The target was an acyl carrier protein family protein from Pseudomonadota.

Target sequence: MADVQEIREIIVGFVKRTLPELKYQEIDTRQSMKELGATSIDILEVVSASMRKLNVQVPRDKLGQLKCLDDLINLLAQIVDEKVTE

Starting binder: SQRKREVIEFGKHFKTDVSLVKDFPKKVILQVFSDFVQKLRRQAKEVLGKKKEQEMVNILEKAVGIVKGLSVDDILDLMRDLANQFIKIIRN

The predicted pose of the binder on its target:
Amino acid sequence: MADVQEIREIIVGFVKRTLPELKYQEIDTRQSMKELGATSIDILEVVSASMRKLNVQVPRDKLGQLKCLDDLINLLAQIVDEKVTE
Amino acid sequence: SQRKREVIEFGKHFKTDVSLVKDFPKKVILQVFSDFVQKLRRQAKEVLGKKKEQEMVNILEKAVGIVKGLSVDDILDLMRDLANQFIKIIRN
Repeated sequence: MADVQEIREIIVGFVKRTLPELKYQEIDTRQSMKELGATSIDILEVVSASMRKLNVQVPRDKLGQLKCLDDLINLLAQIVDEKVTE
Repeated sequence: SQRKREVIEFGKHFKTDVSLVKDFPKKVILQVFSDFVQKLRRQAKEVLGKKKEQEMVNILEKAVGIVKGLSVDDILDLMRDLANQFIKIIRN
């Protein structure tokens, strides 16, 4: 059972850890990490940390389809739900 | 000391997670490589003394000189090797 809001808070926390200049700002998760100033390495760090925290793996083909933080959050929620129901 | 631990932790996770980009176009993987090198240069400046920083810079410059001729798999391996070499330099 995935709590989308809990996952959102986890992801936003990793974004702020990776991009400390955003630490005290509200993050609009409709934005991409690139729009927030992230490099490709910053994006990889956030995705990697999220997978470890949630104990899930994200298929590589789905990573190339993400357009914004909400896409990542919803994908992770779906994967977490699939593990619980299996 | 705290910053050195954070940098080492990044390198360890990166070696595992760089495979996430394996199926991307080579152009994208080269951009990932470029961003990675820039990150290592910044981290080296933050956590190493001048002699060790120059050692790491020399390693990175050699890698930059060959990367475009490598296969995707070899570019990923190169990035893992750079992470390993950087961790060793920090610890020594």

None of these binders was made or tested, and every structure and binding effect described is a computed prediction.

Binding with alanine in place of the binder's Lys22 and arginine in place of its Lys39 was predicted to improve. Lys22 had only grazed the target's Arg60, whereas alanine packed against it, perhaps helped by the removal of a like charge. Lys39 had paired with the target's Glu45, and arginine's broader charged group reached Asp42 as well, still resting on Ile41. Either substitution could explain the gain, and both were kept.

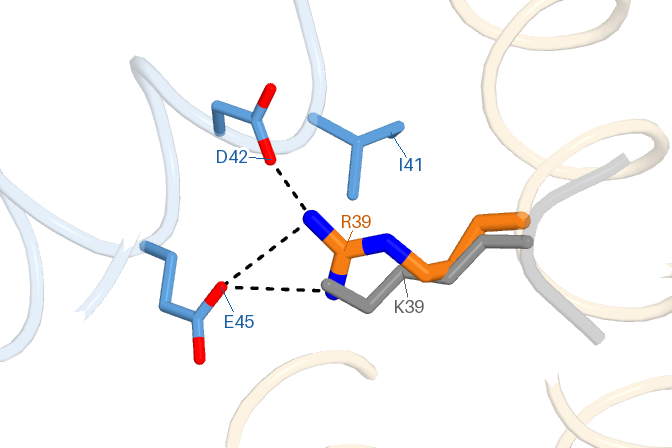
Arginine in place of Lys39 near Ile41, Asp42 and Glu45, with the old side chain gray, the new one orange and target residues blue. These views use one predicted model apiece and draw its polar contacts as dashes; a bond that most other predictions lack is treated as absent in the text.

A mutant with threonine in place of Val21, alanine in place of Val32, asparagine in place of Asp35 and glutamine in place of Arg39 showed a large predicted loss in affinity. No reliable pose emerged. Asp35 had hydrogen-bonded to the target's Ser40, including its backbone, and Arg39 had made two salt bridges, so neutralizing both was a plausible cause.

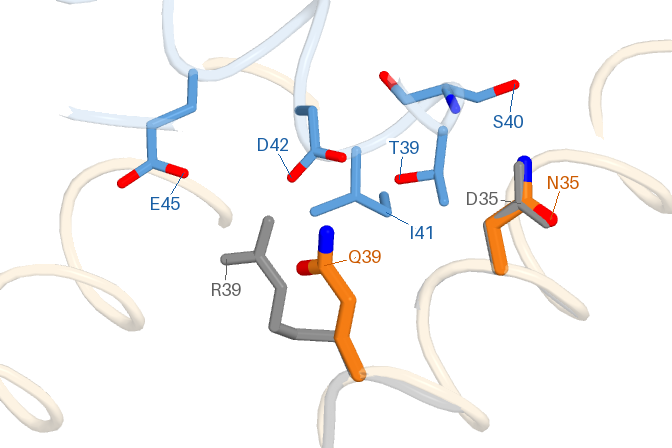
Asparagine in place of Asp35 and glutamine in place of Arg39, overlaid on the earlier pose near target Ser40, Asp42 and Glu45.

With alanine in place of Phe24 and lysine in place of Ser34, predicted recognition of the target was poorer than in the best design so far. The phenylalanine ring had lain against the target's Leu63 and Gly64, and alanine kept neither contact. Position 34 made no lasting contact before or after, so the missing ring seemed the likelier cause.

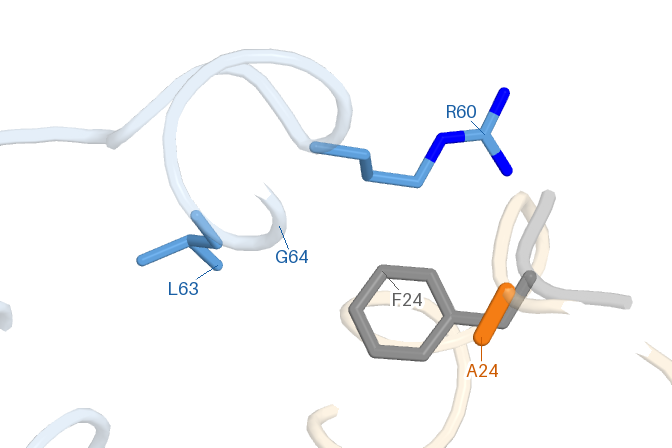
Alanine in place of Phe24, near target Arg60, Leu63 and Gly64.

Binding with phenylalanine in place of Leu20, glutamine in place of both Asp35 and Phe36, and lysine in place of Arg39 was predicted to worsen sharply. The binder could not be placed with confidence. Leu20 had nestled among the target's Leu44, Met51, Arg60 and Leu63, where a ring may fit badly, but the other three substitutions also altered contacting residues.

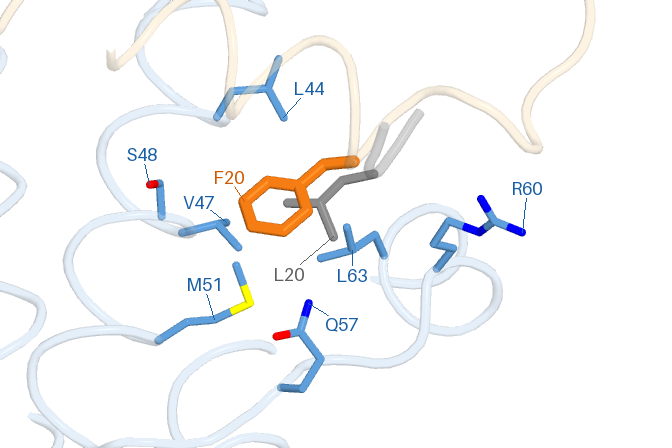
Phenylalanine in place of Leu20, overlaid on the earlier pose near target Leu44, Met51, Arg60 and Leu63.

Valine in place of Leu20 with lysine in place of Asp23 gave a large loss in computed affinity. The model found no convincing pose. Valine may be too short for leucine's hydrophobic patch, and lysine put a positive charge where Asp23 had formed a salt bridge with the target's Arg60.

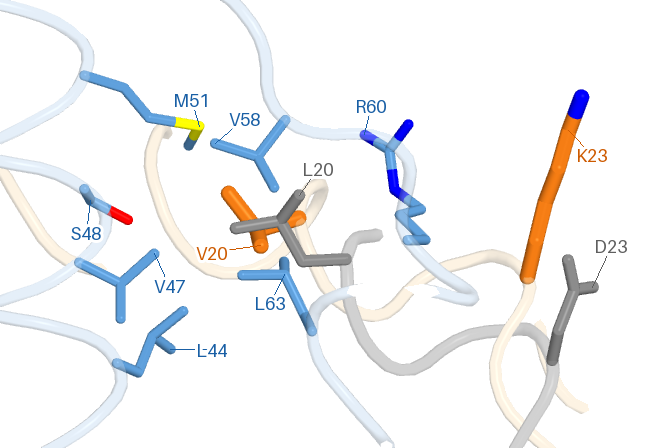
Valine in place of Leu20 and lysine in place of Asp23, near target Leu44, Met51, Arg60 and Leu63.

In the mutant with valine in place of Leu20, arginine in place of Asp23, tryptophan in place of Phe24 and leucine in place of Asp35, predicted recognition was far poorer than in the best design so far. The pose was again uncertain. Besides repeating the shortening and charge reversal, this mutant enlarged the ring at 24 and removed the side chain that hydrogen-bonded to the target's Ser40.

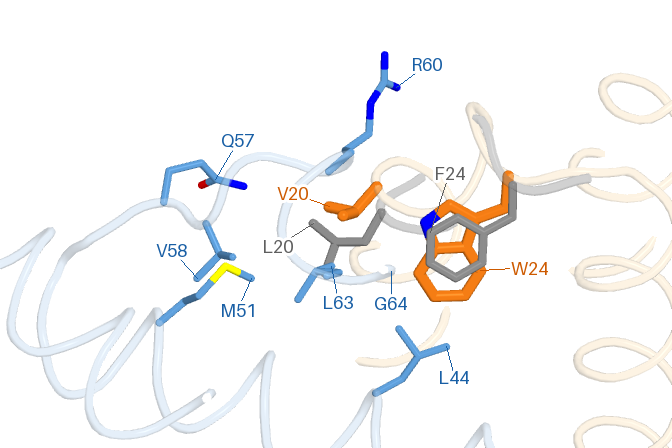
Valine in place of Leu20 and tryptophan in place of Phe24, overlaid on the earlier pose near target Met51, Leu63 and Gly64.

Binding with tyrosine in place of His13 and glutamate in place of Thr16 was predicted to improve. Tyrosine gave up histidine's hydrogen bond to the target's Arg52 but still packed against it, as aromatic rings often do with arginine. Glu16, like the threonine, made no stable contact in this model, though its charge may have complemented Arg52. The contacts did not settle which helped, and both were carried forward.

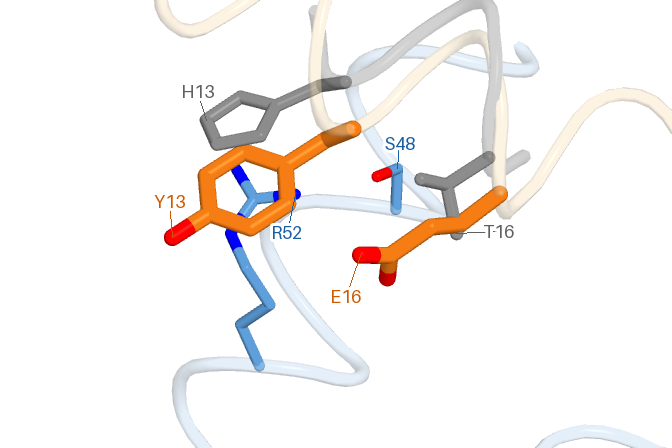
Tyrosine in place of His13 and glutamate in place of Thr16, near target Ser48 and Arg52.

A mutant with glutamate in place of Leu20 and methionine in place of Ala22 suffered a large predicted loss in affinity. It had no dependable pose. Burying a carboxylate against the target's Leu44, Met51 and Leu63 would probably be costly, and methionine may have crowded the target's Arg60, where alanine had fitted.

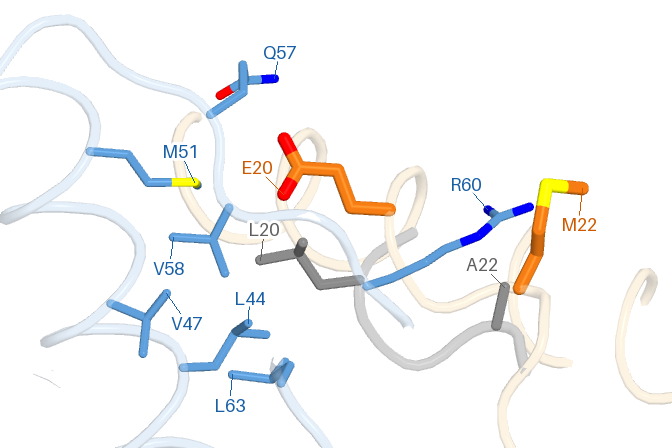
Glutamate in place of Leu20 and methionine in place of Ala22, overlaid on the earlier pose near target Met51, Arg60 and Leu63.

With glutamate in place of both Asp35 and Arg39, modelled recognition fell far below that of the best design so far. No trustworthy complex was obtained. Glu39 would presumably repel the target's Asp42 and Glu45, while Glu35 kept its charge but may have overshot the hydrogen bonds to the target's Ser40.

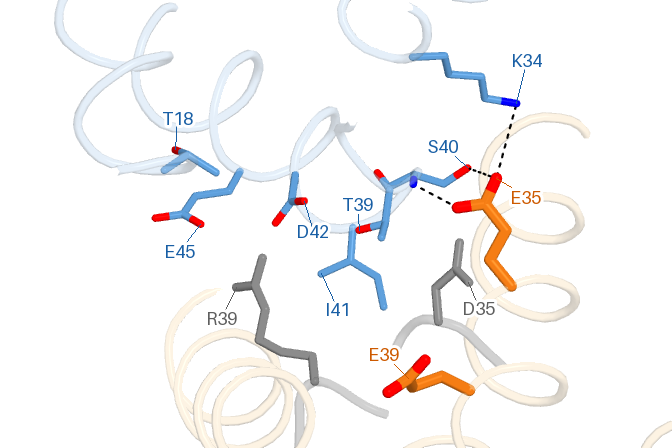
Glutamate in place of Asp35 and Arg39, near target Ser40, Asp42 and Glu45.

Binding with tyrosine in place of Phe24 and alanine in place of Val32 was predicted to weaken greatly. The binder's placement became uncertain. Phe24 had rested on the target's Gly64, and Val32 had merely brushed its Ser40 and Ile41. Such modest contacts did not explain so large an effect.

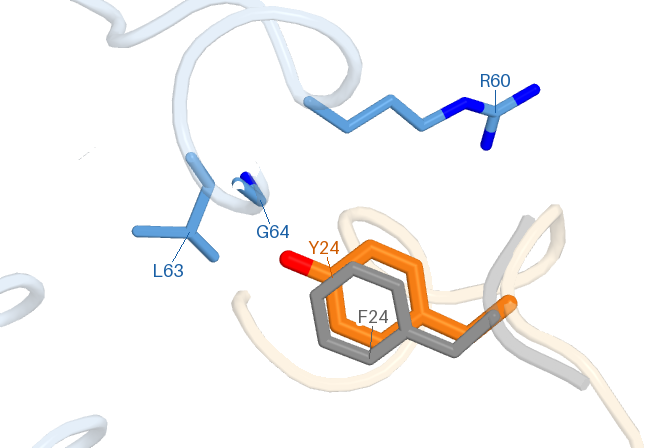
Tyrosine in place of Phe24, overlaid on the earlier pose near target Arg60, Leu63 and Gly64.

Leucine in place of Phe10 with phenylalanine in place of Tyr13 produced a large computed loss in affinity. There was no secure pose to inspect. Phe10 had covered the target's Ile41 and Glu45, and Tyr13 had packed on its Arg52. The smaller side chain at 10 or the missing hydroxyl at 13 could have been responsible.

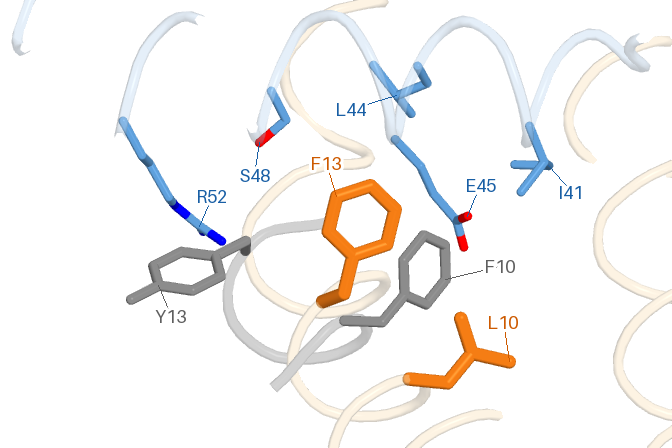
Leucine in place of Phe10 and phenylalanine in place of Tyr13, near target Ile41, Glu45 and Arg52.

In the mutant with isoleucine in place of Val32 and asparagine in place of Asp35, predicted recognition was much poorer than in the best design so far. The model could not settle on a pose. Val32 was peripheral, so suspicion fell on position 35. Asparagine has nearly aspartate's shape, but would be a weaker hydrogen-bond acceptor for the target's Ser40.

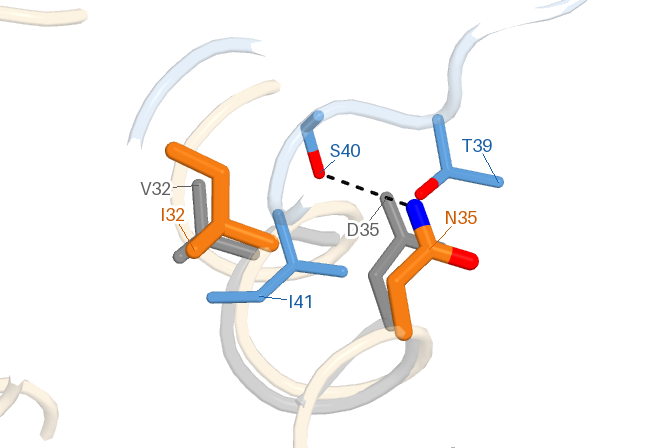
Isoleucine in place of Val32 and asparagine in place of Asp35, near target Thr39, Ser40 and Ile41.

Binding with isoleucine in place of Phe14, glycine in place of Asp23, alanine in place of Asp35 and valine in place of Phe36 was predicted to deteriorate badly. No credible pose remained. Two rings that had packed on the target's Ile41 were gone, along with the carboxylates serving its Arg60 and Ser40, so no single cause could be assigned.

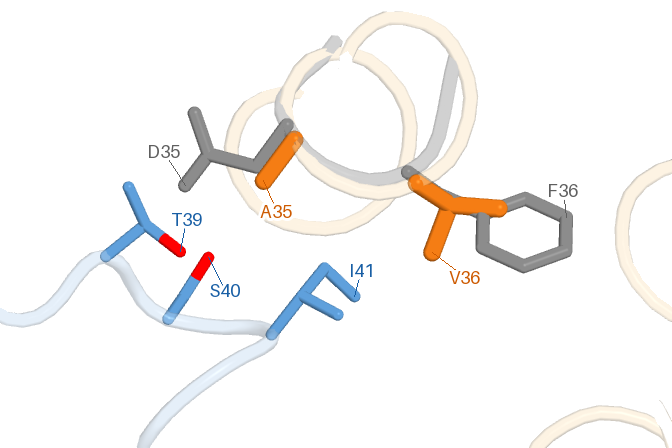
Alanine in place of Asp35 and valine in place of Phe36, overlaid on the earlier pose near target Thr39, Ser40 and Ile41.

A mutant with methionine in place of Leu20 and isoleucine in place of Phe36 showed a large drop in predicted affinity. Methionine kept leucine's contacts with the target's Leu44 and Leu63 but lost those with Met51 and Arg60. Ile36 still touched the target's Ile41, although the binder's Arg39 no longer did, and its Phe14 left the target's Leu44. A new backbone hydrogen bond from binder Ser19 to target Arg60 apparently could not offset the thinner packing.

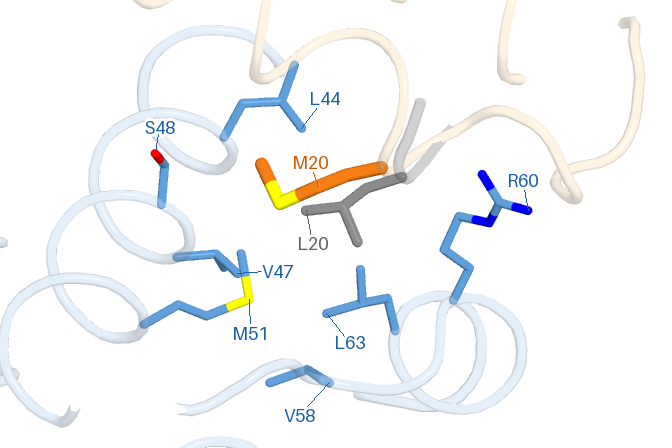
Methionine in place of Leu20, near target Leu44, Met51, Arg60 and Leu63.

With isoleucine in place of Leu20, aspartate in place of Ala22, threonine in place of Asp35 and lysine in place of Arg39, computed recognition was far below that of the best design so far. The pose was unreliable. The starting binder had accommodated Lys39, so likelier causes were isoleucine's different branching, the lost carboxylate at 35, or a poor fit of Asp22 against the target's Arg60.

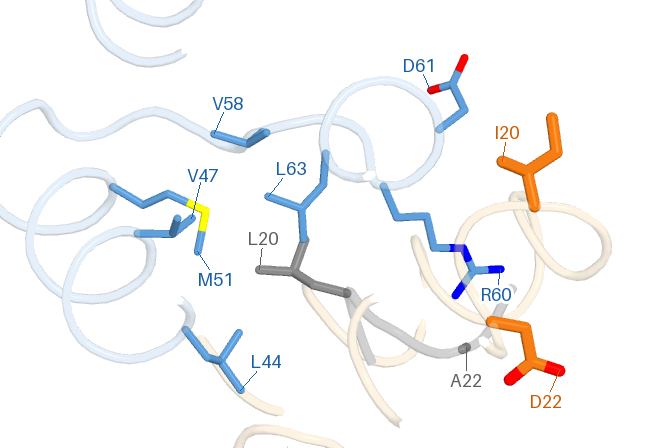
Isoleucine in place of Leu20 and aspartate in place of Ala22, overlaid on the earlier pose near target Met51, Arg60 and Leu63.

Binding with asparagine in place of Gly11, aspartate in place of Val28, leucine in place of Phe36 and glycine in place of Asp74 was predicted to improve. Of these positions only 36 consistently touched the target, and leucine packed on its Ile41 much as phenylalanine had. Binder Asp17 stopped packing against target Ser48 but kept its hydrogen bond. The contacts did not explain the gain, and all four substitutions were retained.

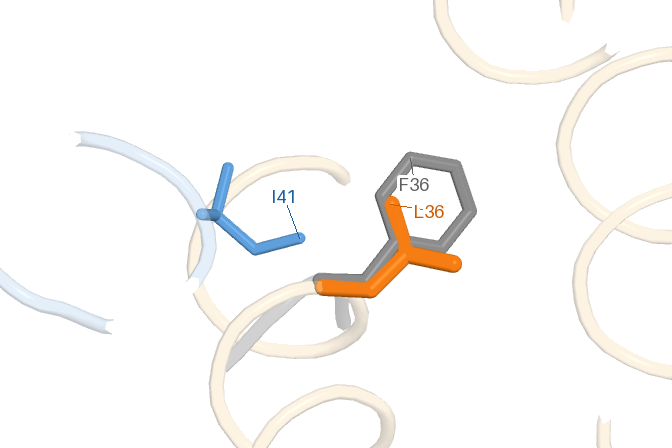
Leucine in place of Phe36, beside target Ile41.

That mutant was the best overall, with a confidently modelled interface and far better predicted binding than the start. In its final model, Glu16 also formed a salt bridge with the target's Arg52.

Final binder: SQRKREVIEFNKYFKEDVSLVADFPKKDILQVFSDLVQRLRRQAKEVLGKKKEQEMVNILEKAVGIVKGLSVDGILDLMRDLANQFIKIIRN

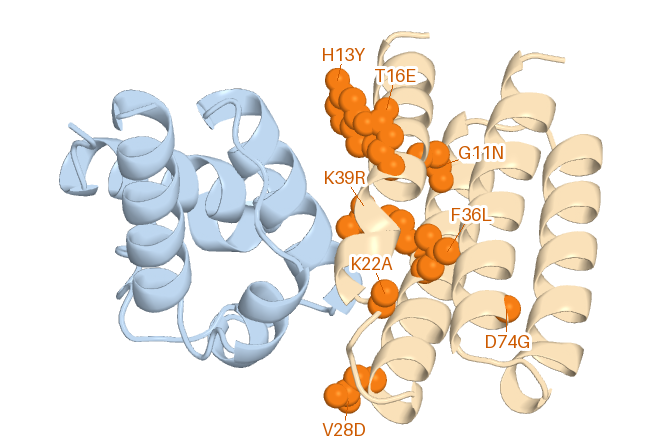
The final complex, with the target pale blue, the binder pale orange and side chains that differ from the start as orange spheres.

The predictions favor hydrophobic packing bordered by matched charges, though no substitution was tried alone. The target's Ile41 was best covered by the binder's Phe10, Phe14 and Leu36, while its Met51, Leu63 and Gly64 suited Leu20 and Phe24. On the polar side, the favored binder had Asp35 hydrogen-bonded to target Ser40, Arg39 bridging target Asp42 and Glu45, Tyr13, Glu16 and Asp17 around target Arg52, and Ala22 and Asp23 against target Arg60. The models argue against reversing the charge at binder position 23 or 39, changing the ring at 24, and especially replacing Leu20 or Asp35, since every mutant that did so, even conservatively, was predicted to bind far worse.